Biochemist: The target is an anti-sigma factor antagonist from Actinomycetota: MDTFGTTASRSNGTAVVAVRGDVDLYTAPRLWEEIDAAIAGTPHELVIDLSGVSFLDSSGLSVLVKAHKRLRPVEGTVVIRGAAEQVYMALEISKLTSVLTVEAPARRSAT

The starting design is a 90-residue minibinder: SSEAEEIAGYVMYRVVFLSDRSDPDIDLEEFERELDEVEEFLRENPAARPEILEAFREYRRFAVENFPEDGLAEDENRAFDRLLSLLMRQ

Folding the sequences together gives this model.
Amino acid sequence: MDTFGTTASRSNGTAVVAVRGDVDLYTAPRLWEEIDAAIAGTPHELVIDLSGVSFLDSSGLSVLVKAHKRLRPVEGTVVIRGAAEQVYMALEISKLTSVLTVEAPARRSAT
Amino acid sequence: SSEAEEIAGYVMYRVVFLSDRSDPDIDLEEFERELDEVEEFLRENPAARPEILEAFREYRRFAVENFPEDGLAEDENRAFDRLLSLLMRQ
């Protein structure tokens, strides 16, 4: 029952890593492997698309910090896209919203 | 309250950044000094709930034991997640 997955694409200095499933102690290393590969291309911008993520724990937060620290020396930026409300709250309370570029939560509807 | 939000923000910021230990220039002494600062803040802040200090001390014990391993050990991850849950106002 492994619903975790990542896909990656690269275009014009932007790398996008899309994530599906839960990010926890057991899946965070797989996420990091994909991010590490994307960072090896020294992108100007790394987009981590969390729109398929419903749960992200402390291991997930650590991976996002590591991505930030690895891109900062080469002037690359990390953009968090599509975080659901619960994940966005974790980013906000942890102050990652003041360090990363975090787009508005993905799953709100303004009907 | 704004005091609870300030405590949560401070603690989470410090802990999240300390959880990534891939920087080879940070040694155990510096790591423990940063942990000491957080613990002192919690111990001296009457607005900090006692269970937050207790959870931080548990996280600290495992984080020091795991140093300098890159990535969270299982016990450290559990302690960090418990601390996060308390700070997010369960």
């Amino acid at each position: 029952m492994d619903t975790f997955g990542t896909t990656a694409s690269r275009s014009n200095g932007t790398a996008v890593v899309a994530v599906r499933g839960d990010v926890d102690l057991y899946t965070a290393p797989r996420l990091w492997e994909e991010i590490d590969a994307a960072i090896a291309g020294t992108p100007h911008e790394l987009v981590i698309d969390l729109s398929g993520v419903s749960f992200l724990d402390s291991s997930g937060l650590s991976v996002l910090v590591k991505a930030h620290k690895r891109l900062r020396p080469v002037e690359g930026t990390v953009v968090i896209r599509g975080a659901a409300e619960q994940v966005y709250m974790a980013l906000e309370i942890s102050k990652l919203t003041s360090v990363l570029t975090v787009e508005a939560p993905a799953r709100r509807s303004a009907t | 309250s704004s005091e609870a939000e300030e405590i949560a923000g401070y603690v989470m910021y410090r802990v999240v950044f300390l959880s990534d230990r891939s920087d080879p220039d940070i040694d155990l002494e510096e790591f423990e000094r940063e942990l000491d600062e957080v613990e002192e803040f919690l111990r001296e802040n009457p607005a900090a709930r006692p269970e937050i200090l207790e959870a931080f001390r548990e996280y600290r014990r495992f984080a020091v034991e795991n140093f300098p391993e890159d990535g969270l050990a299982e016990d450290e991850n559990r302690a960090f997640d418990r601390l996060l849950s308390l700070l997010m106002r369960q």

Where do they meet?

Structural biologist: All the structures and binding changes here are computed predictions, not measurements. Binder helix 1 lies across a hydrophobic patch formed by the target's L61, V65, I93, L96 and V99, bordered by K66, K69 and K95. Binder helix 4 and the loop before it meet the target's polar D57, S58 and S59, along with L25 and Y26.

Biochemist: The starting design is our first reference. Assuming the N77L/F80N variant were built, would it bind better?

Structural biologist: Probably not; it is predicted to fall short. In helix 4, N77 hydrogen-bonds to target S58 and S59, and F80 rests against S58. Neither replacement keeps a steady contact, and the binder sits differently. Lost hydrogen bonding or lost bulk could be responsible.

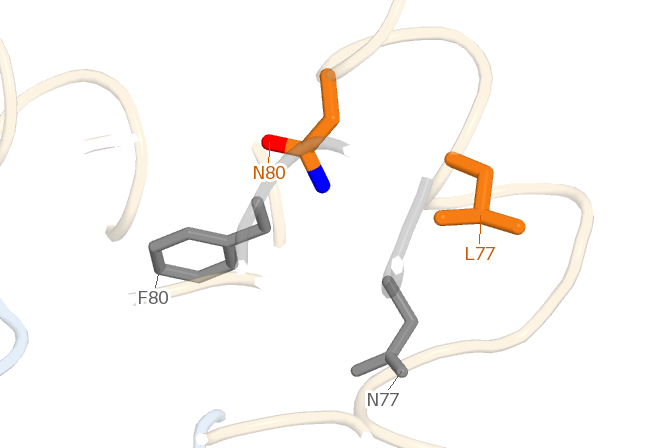
N77L/F80N in overlaid binders, with old side chains gray, new ones orange, and target residues blue whenever close enough to be drawn. Only one of the repeated predictions is pictured each time, with dashes for its possible hydrogen bonds; a bond that most other predictions lack is treated as absent in the text.

Biochemist: Does Y13S/F17Y favour binding or disfavour it?

Structural biologist: It strongly disfavours predicted binding. In helix 1, Y13 leans on target K95, while F17 covers V65, L96 and V99. The variant cannot be placed reliably. Removing one ring and adding a hydroxyl to the other may suit this hydrophobic patch poorly.

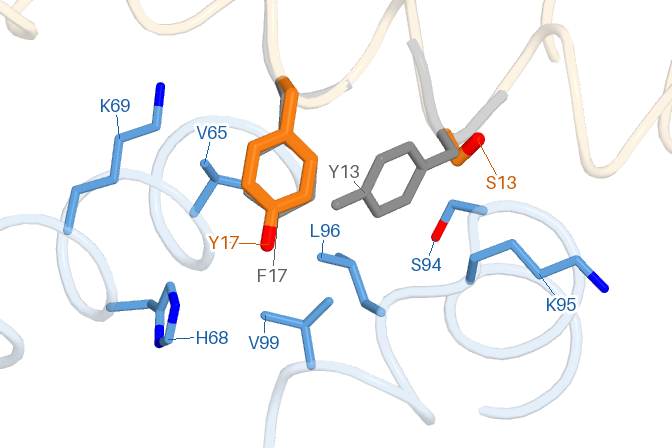
Y13S/F17Y with target V65, K69, K95, L96 and V99.

Biochemist: Can you tell me whether D20S/N77D damages the interface?

Structural biologist: Binding is expected to hold about level, so the reference stays. Binder loop residue 20 gives up its salt bridge to target K69, while residue 77 trades its serine hydrogen bonds for a salt bridge to target K66. The binder adopts a different pose, where one charge pair may compensate for the other.

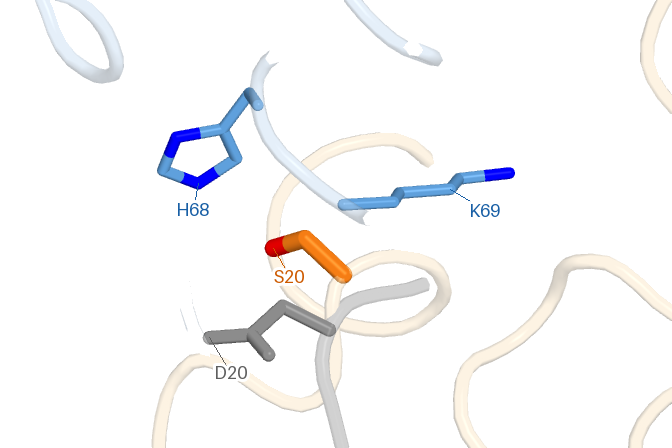
D20S in overlaid binders, with target H68 and K69.

Biochemist: If G9S/F17M were built, would it beat the reference?

Structural biologist: Most likely, yes; predicted binding improves, and it becomes the reference. In helix 1, G9 only grazes the target, whereas serine hydrogen-bonds to the backbone of target I93 and rests on K95. M17 touches less than phenylalanine but retains target V65 and the backbone hydrogen bond to K69. The added bond may help, though this step cannot separate the mutations.

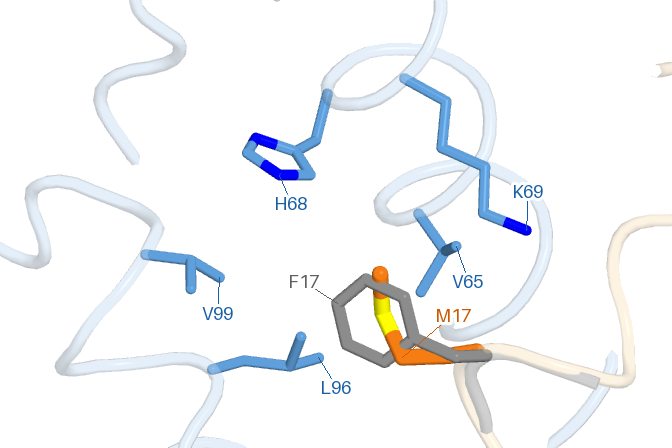
F17M with target V65, K69, L96 and V99.

Biochemist: Is M12L/D81A favourable or unfavourable?

Structural biologist: Very unfavourable, by the prediction. M12 in helix 1 lies against target I93 and S94, and D81 in helix 4 hydrogen-bonds to the side chain and backbone of target S58. No dependable pose emerges for the variant. Alanine cannot make those bonds, and branched leucine may fit less well than flexible methionine.

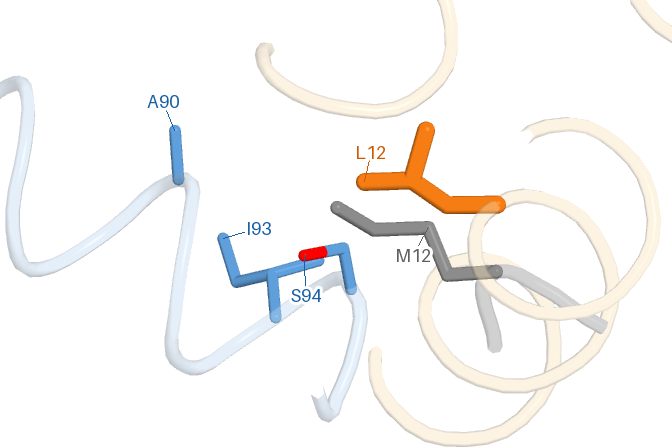
M12L with target A90, I93 and S94.

Biochemist: Would M17Q/D20G damage the interface?

Structural biologist: Yes, modelled binding suffers badly, and the placement becomes uncertain. Glutamine puts a polar amide where M17 meets target V65, and glycine removes the carboxylate that pairs with target K69. Either could loosen this end of helix 1.

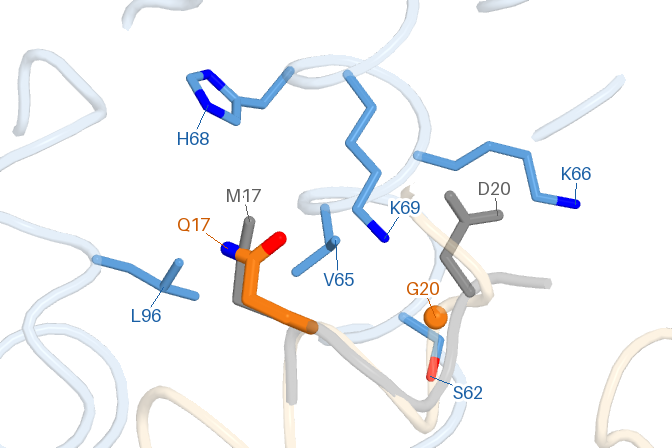
M17Q/D20G overlaid on the reference pose, with target V65, K66, K69 and L96.

Biochemist: Would a binder carrying S9Y/E74D outdo the reference?

Structural biologist: Probably not; it is predicted to fall far short. S9 bonds to the target's I93 backbone, and E74 in helix 4 touches target L25. Without a trustworthy pose, I can only infer that tyrosine is too large or aspartate too short.

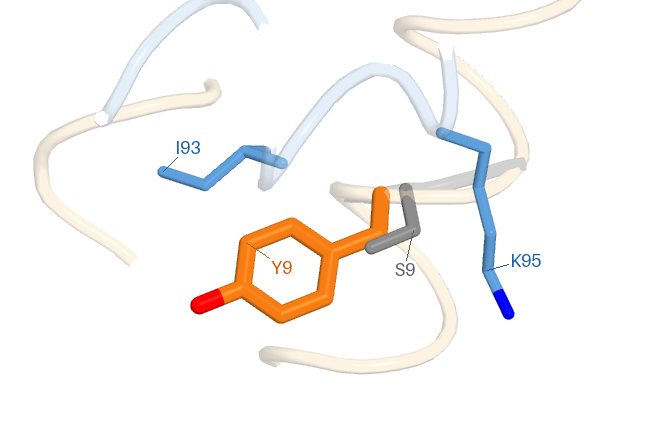
S9Y overlaid on the reference pose, with target I93 and K95.

Biochemist: Does A8Y/M88F help binding or hinder it?

Structural biologist: It is computed to hinder it greatly. In helix 4, F88 extends methionine's contact with target A90 to L61 and I93, but in helix 1, Y8 finds no steady partner where alanine brushes I93. The binder shifts, separating its M12 from target I93 and breaking hydrogen bonds to target S62 and K69. The added bulk may displace helix 1.

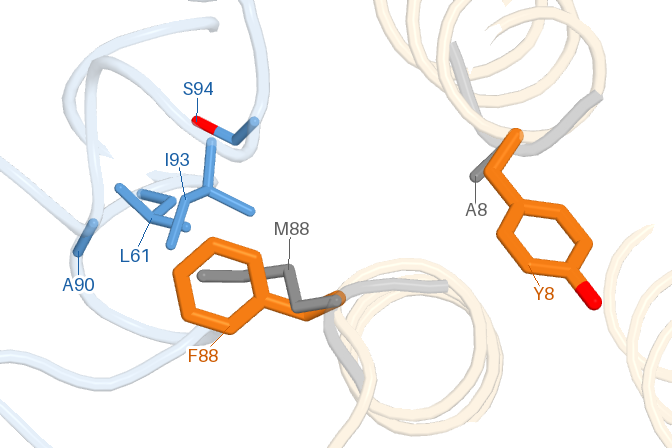
A8Y/M88F in overlaid binders, with target L61, A90, I93 and S94.

Biochemist: Can you say whether E34R/D81N harms the interface?

Structural biologist: It is predicted to benefit binding, and both mutations enter the reference. Binder D81 sits near the like charge of target D57. Neutral asparagine hydrogen-bonds to D57 and keeps the bonds to S58. Binder N77 also gains bonds to target D57 and S59, and binder D23 pairs with target K69. Residue 34 in helix 2 has no steady contact either way, so relieved repulsion at 81 is plausible, though not isolated.

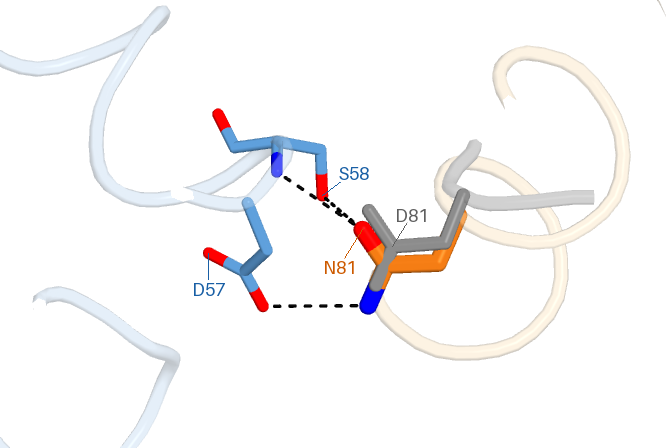
D81N with target D57 and S58.

Biochemist: Assuming M12E/D70E were made, would it bind better than the reference?

Structural biologist: Probably not; the prediction is much worse. Binder loop residue 70 keeps its salt bridge to target K66, and E12 still touches target I93 and S94, adding a bond to the S94 backbone. Elsewhere, the D23 salt bridge and packing against target S59 and M89 disappear. Partly burying a charge beside I93 may cost more than the new bond repays.

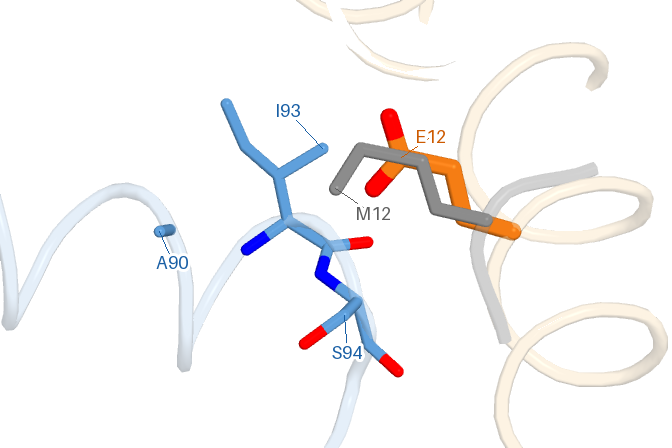
M12E with target A90, I93 and S94.

Biochemist: Does A8F/L72H favour binding or disfavour it?

Structural biologist: It heavily disfavours it in the model, leaving no reliable pose. The binder's loop residue L72 rests on target S58 and S59, and its A8 just reaches target I93. Polar histidine may pack poorly, or a ring at 8 may crowd the interface, which would also fit the step containing A8Y.

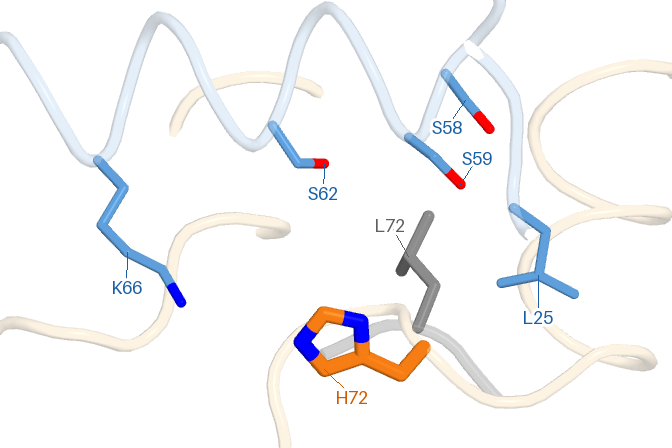
L72H overlaid on the reference pose, with target L25, S58, S59, S62 and K66.

Biochemist: Does Y13F/F80L damage the interface?

Structural biologist: No, binding is expected to improve, and this becomes the reference. Y13 touches target S94 and K95, whereas phenylalanine, lacking the hydroxyl, reaches K95, L96 and V99. L80 keeps the contact with target S58. Binder S19 and D20 gain backbone hydrogen bonds, while its D23 salt bridge and E74 bond to target Y26 go. Better hydrophobic packing may contribute, but neither mutation earns sole credit.

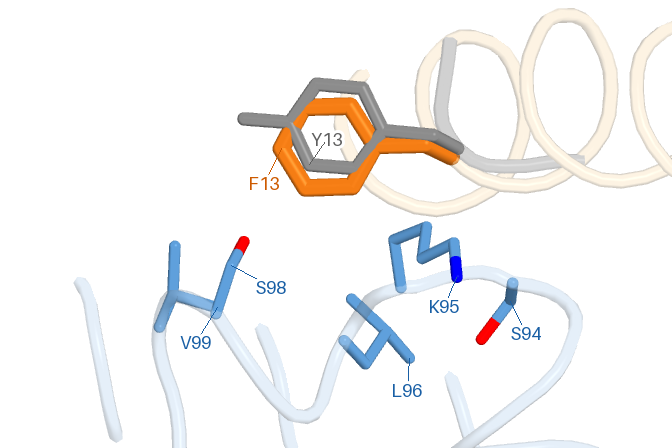
Y13F with target S94, K95, L96 and V99.

Biochemist: If D20Y/N77E were built, would it beat the reference?

Structural biologist: Probably not; computed binding falls sharply, with no convincing placement. Tyrosine cannot replace D20's salt bridge to target K69. N77 bonds to target D57, S58 and S59, so glutamate there would bring a negative charge toward D57. Both changes could hurt.

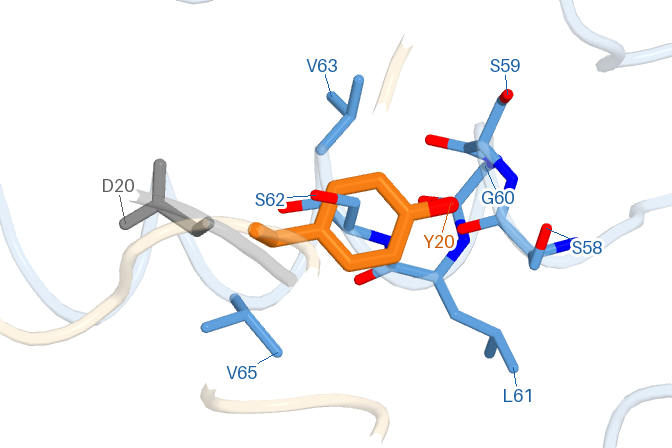
D20Y overlaid on the reference pose, with target S58, S59, L61, S62 and V65.

Biochemist: Does S9D/F13Y work for binding or against it?

Structural biologist: Strongly against it, according to the prediction. D9 gains a salt bridge to target K95 but loses serine's bond to the I93 backbone. Y13 keeps target K95 while letting go of L96 and V99. The new charge pair apparently cannot cover the losses.

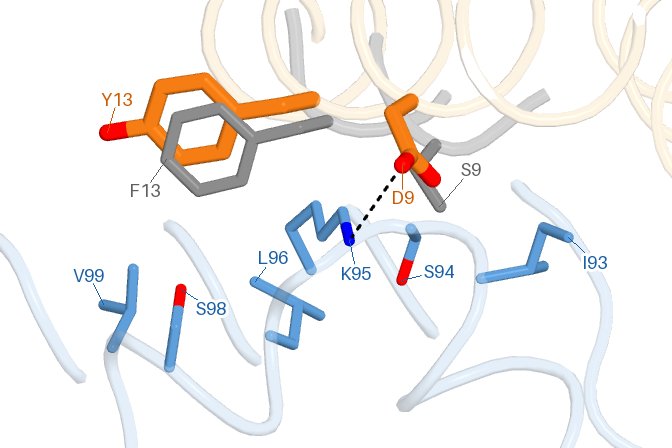
S9D/F13Y with target I93, K95, L96 and V99.

Biochemist: Can you tell me whether F13Y/A73G weakens the interface?

Structural biologist: Predicted binding holds about even, and the reference stays. Y13 again loses target L96 and V99, now touching S94 and K95, while binder loop residue 73 skims target L25 either way. Tyrosine thus seems tolerable, which points to S9D as the likelier problem in the previous step.

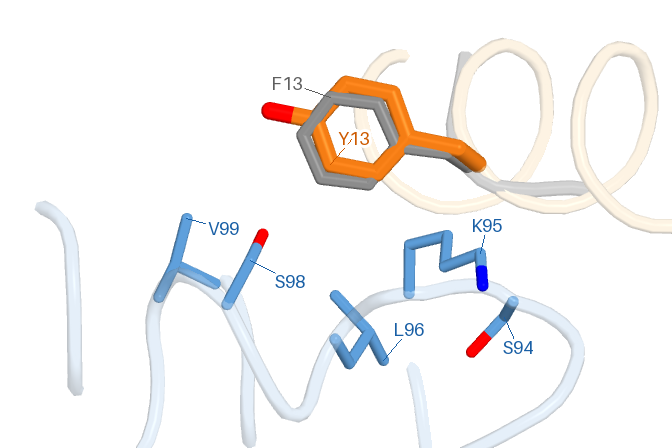
F13Y with target S94, K95, L96 and V99.

Biochemist: Would an F13L/D20G variant surpass the reference?

Structural biologist: Probably not; it is expected to bind far worse. L13 retains only target K95, and G20 loses the salt bridge and backbone bond to target K69. Binder S9 and S19 lose hydrogen bonds too, and new contacts from binder M17 to target V99 and binder S22 to target K66 seem not to compensate. Both steps containing D20G fare badly, though neither isolates it.

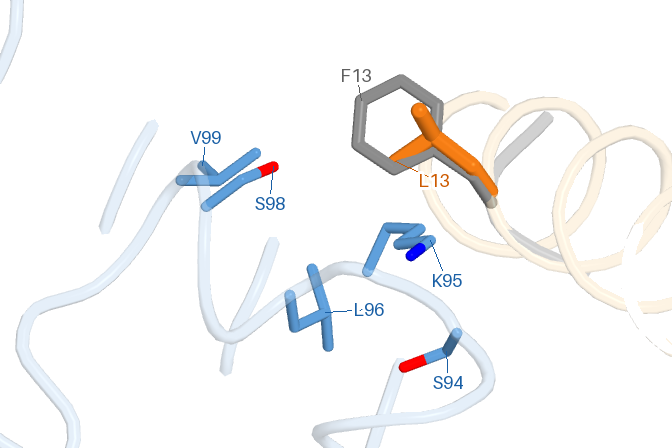
F13L with target K95, L96 and V99.

Biochemist: Which design comes out best overall?

Structural biologist: The one carrying G9S/Y13F/F17M/E34R/F80L/D81N, with a confidently modelled interface and far better predicted binding than the start: SSEAEEIASYVMFRVVMLSDRSDPDIDLEEFERRLDEVEEFLRENPAARPEILEAFREYRRFAVENFPEDGLAEDENRALNRLLSLLMRQ

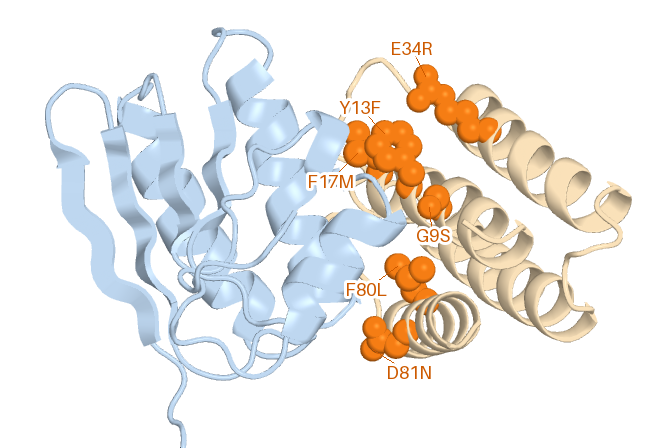
The whole final complex, with the target pale blue, the binder pale orange, and side chains that differ from the start as orange spheres.

Biochemist: So what does this target want from a binder?

Structural biologist: Along helix 1, the predictions favour hydrophobic M12, F13, V16 and M17 over the target's nonpolar patch, with tyrosine apparently tolerated at 13. Small hydrogen-bonding side chains flank them, S9 reaching the target's I93 backbone and S19 its S62. In the binder's loops, acidic D20 and D70 pair with target K69 and K66, and L72 covers target S58 and S59. On helix 4, the favoured residues are neutral amides at 77 and 81, bonding to target D57 and the neighbouring serines, supported by nonpolar L80, L84 and M88.

Because the mutations come in pairs, the cautions are inferences. The predictions argue against rings at binder positions 8 and 9, acids at 9 and 12, more polar replacements at 17 and 72, glycine or tyrosine at 20, and side chains that cannot hydrogen-bond at 77 and 81. They favour designs that add contacts while keeping both the hydrophobic patch and the polar cluster engaged.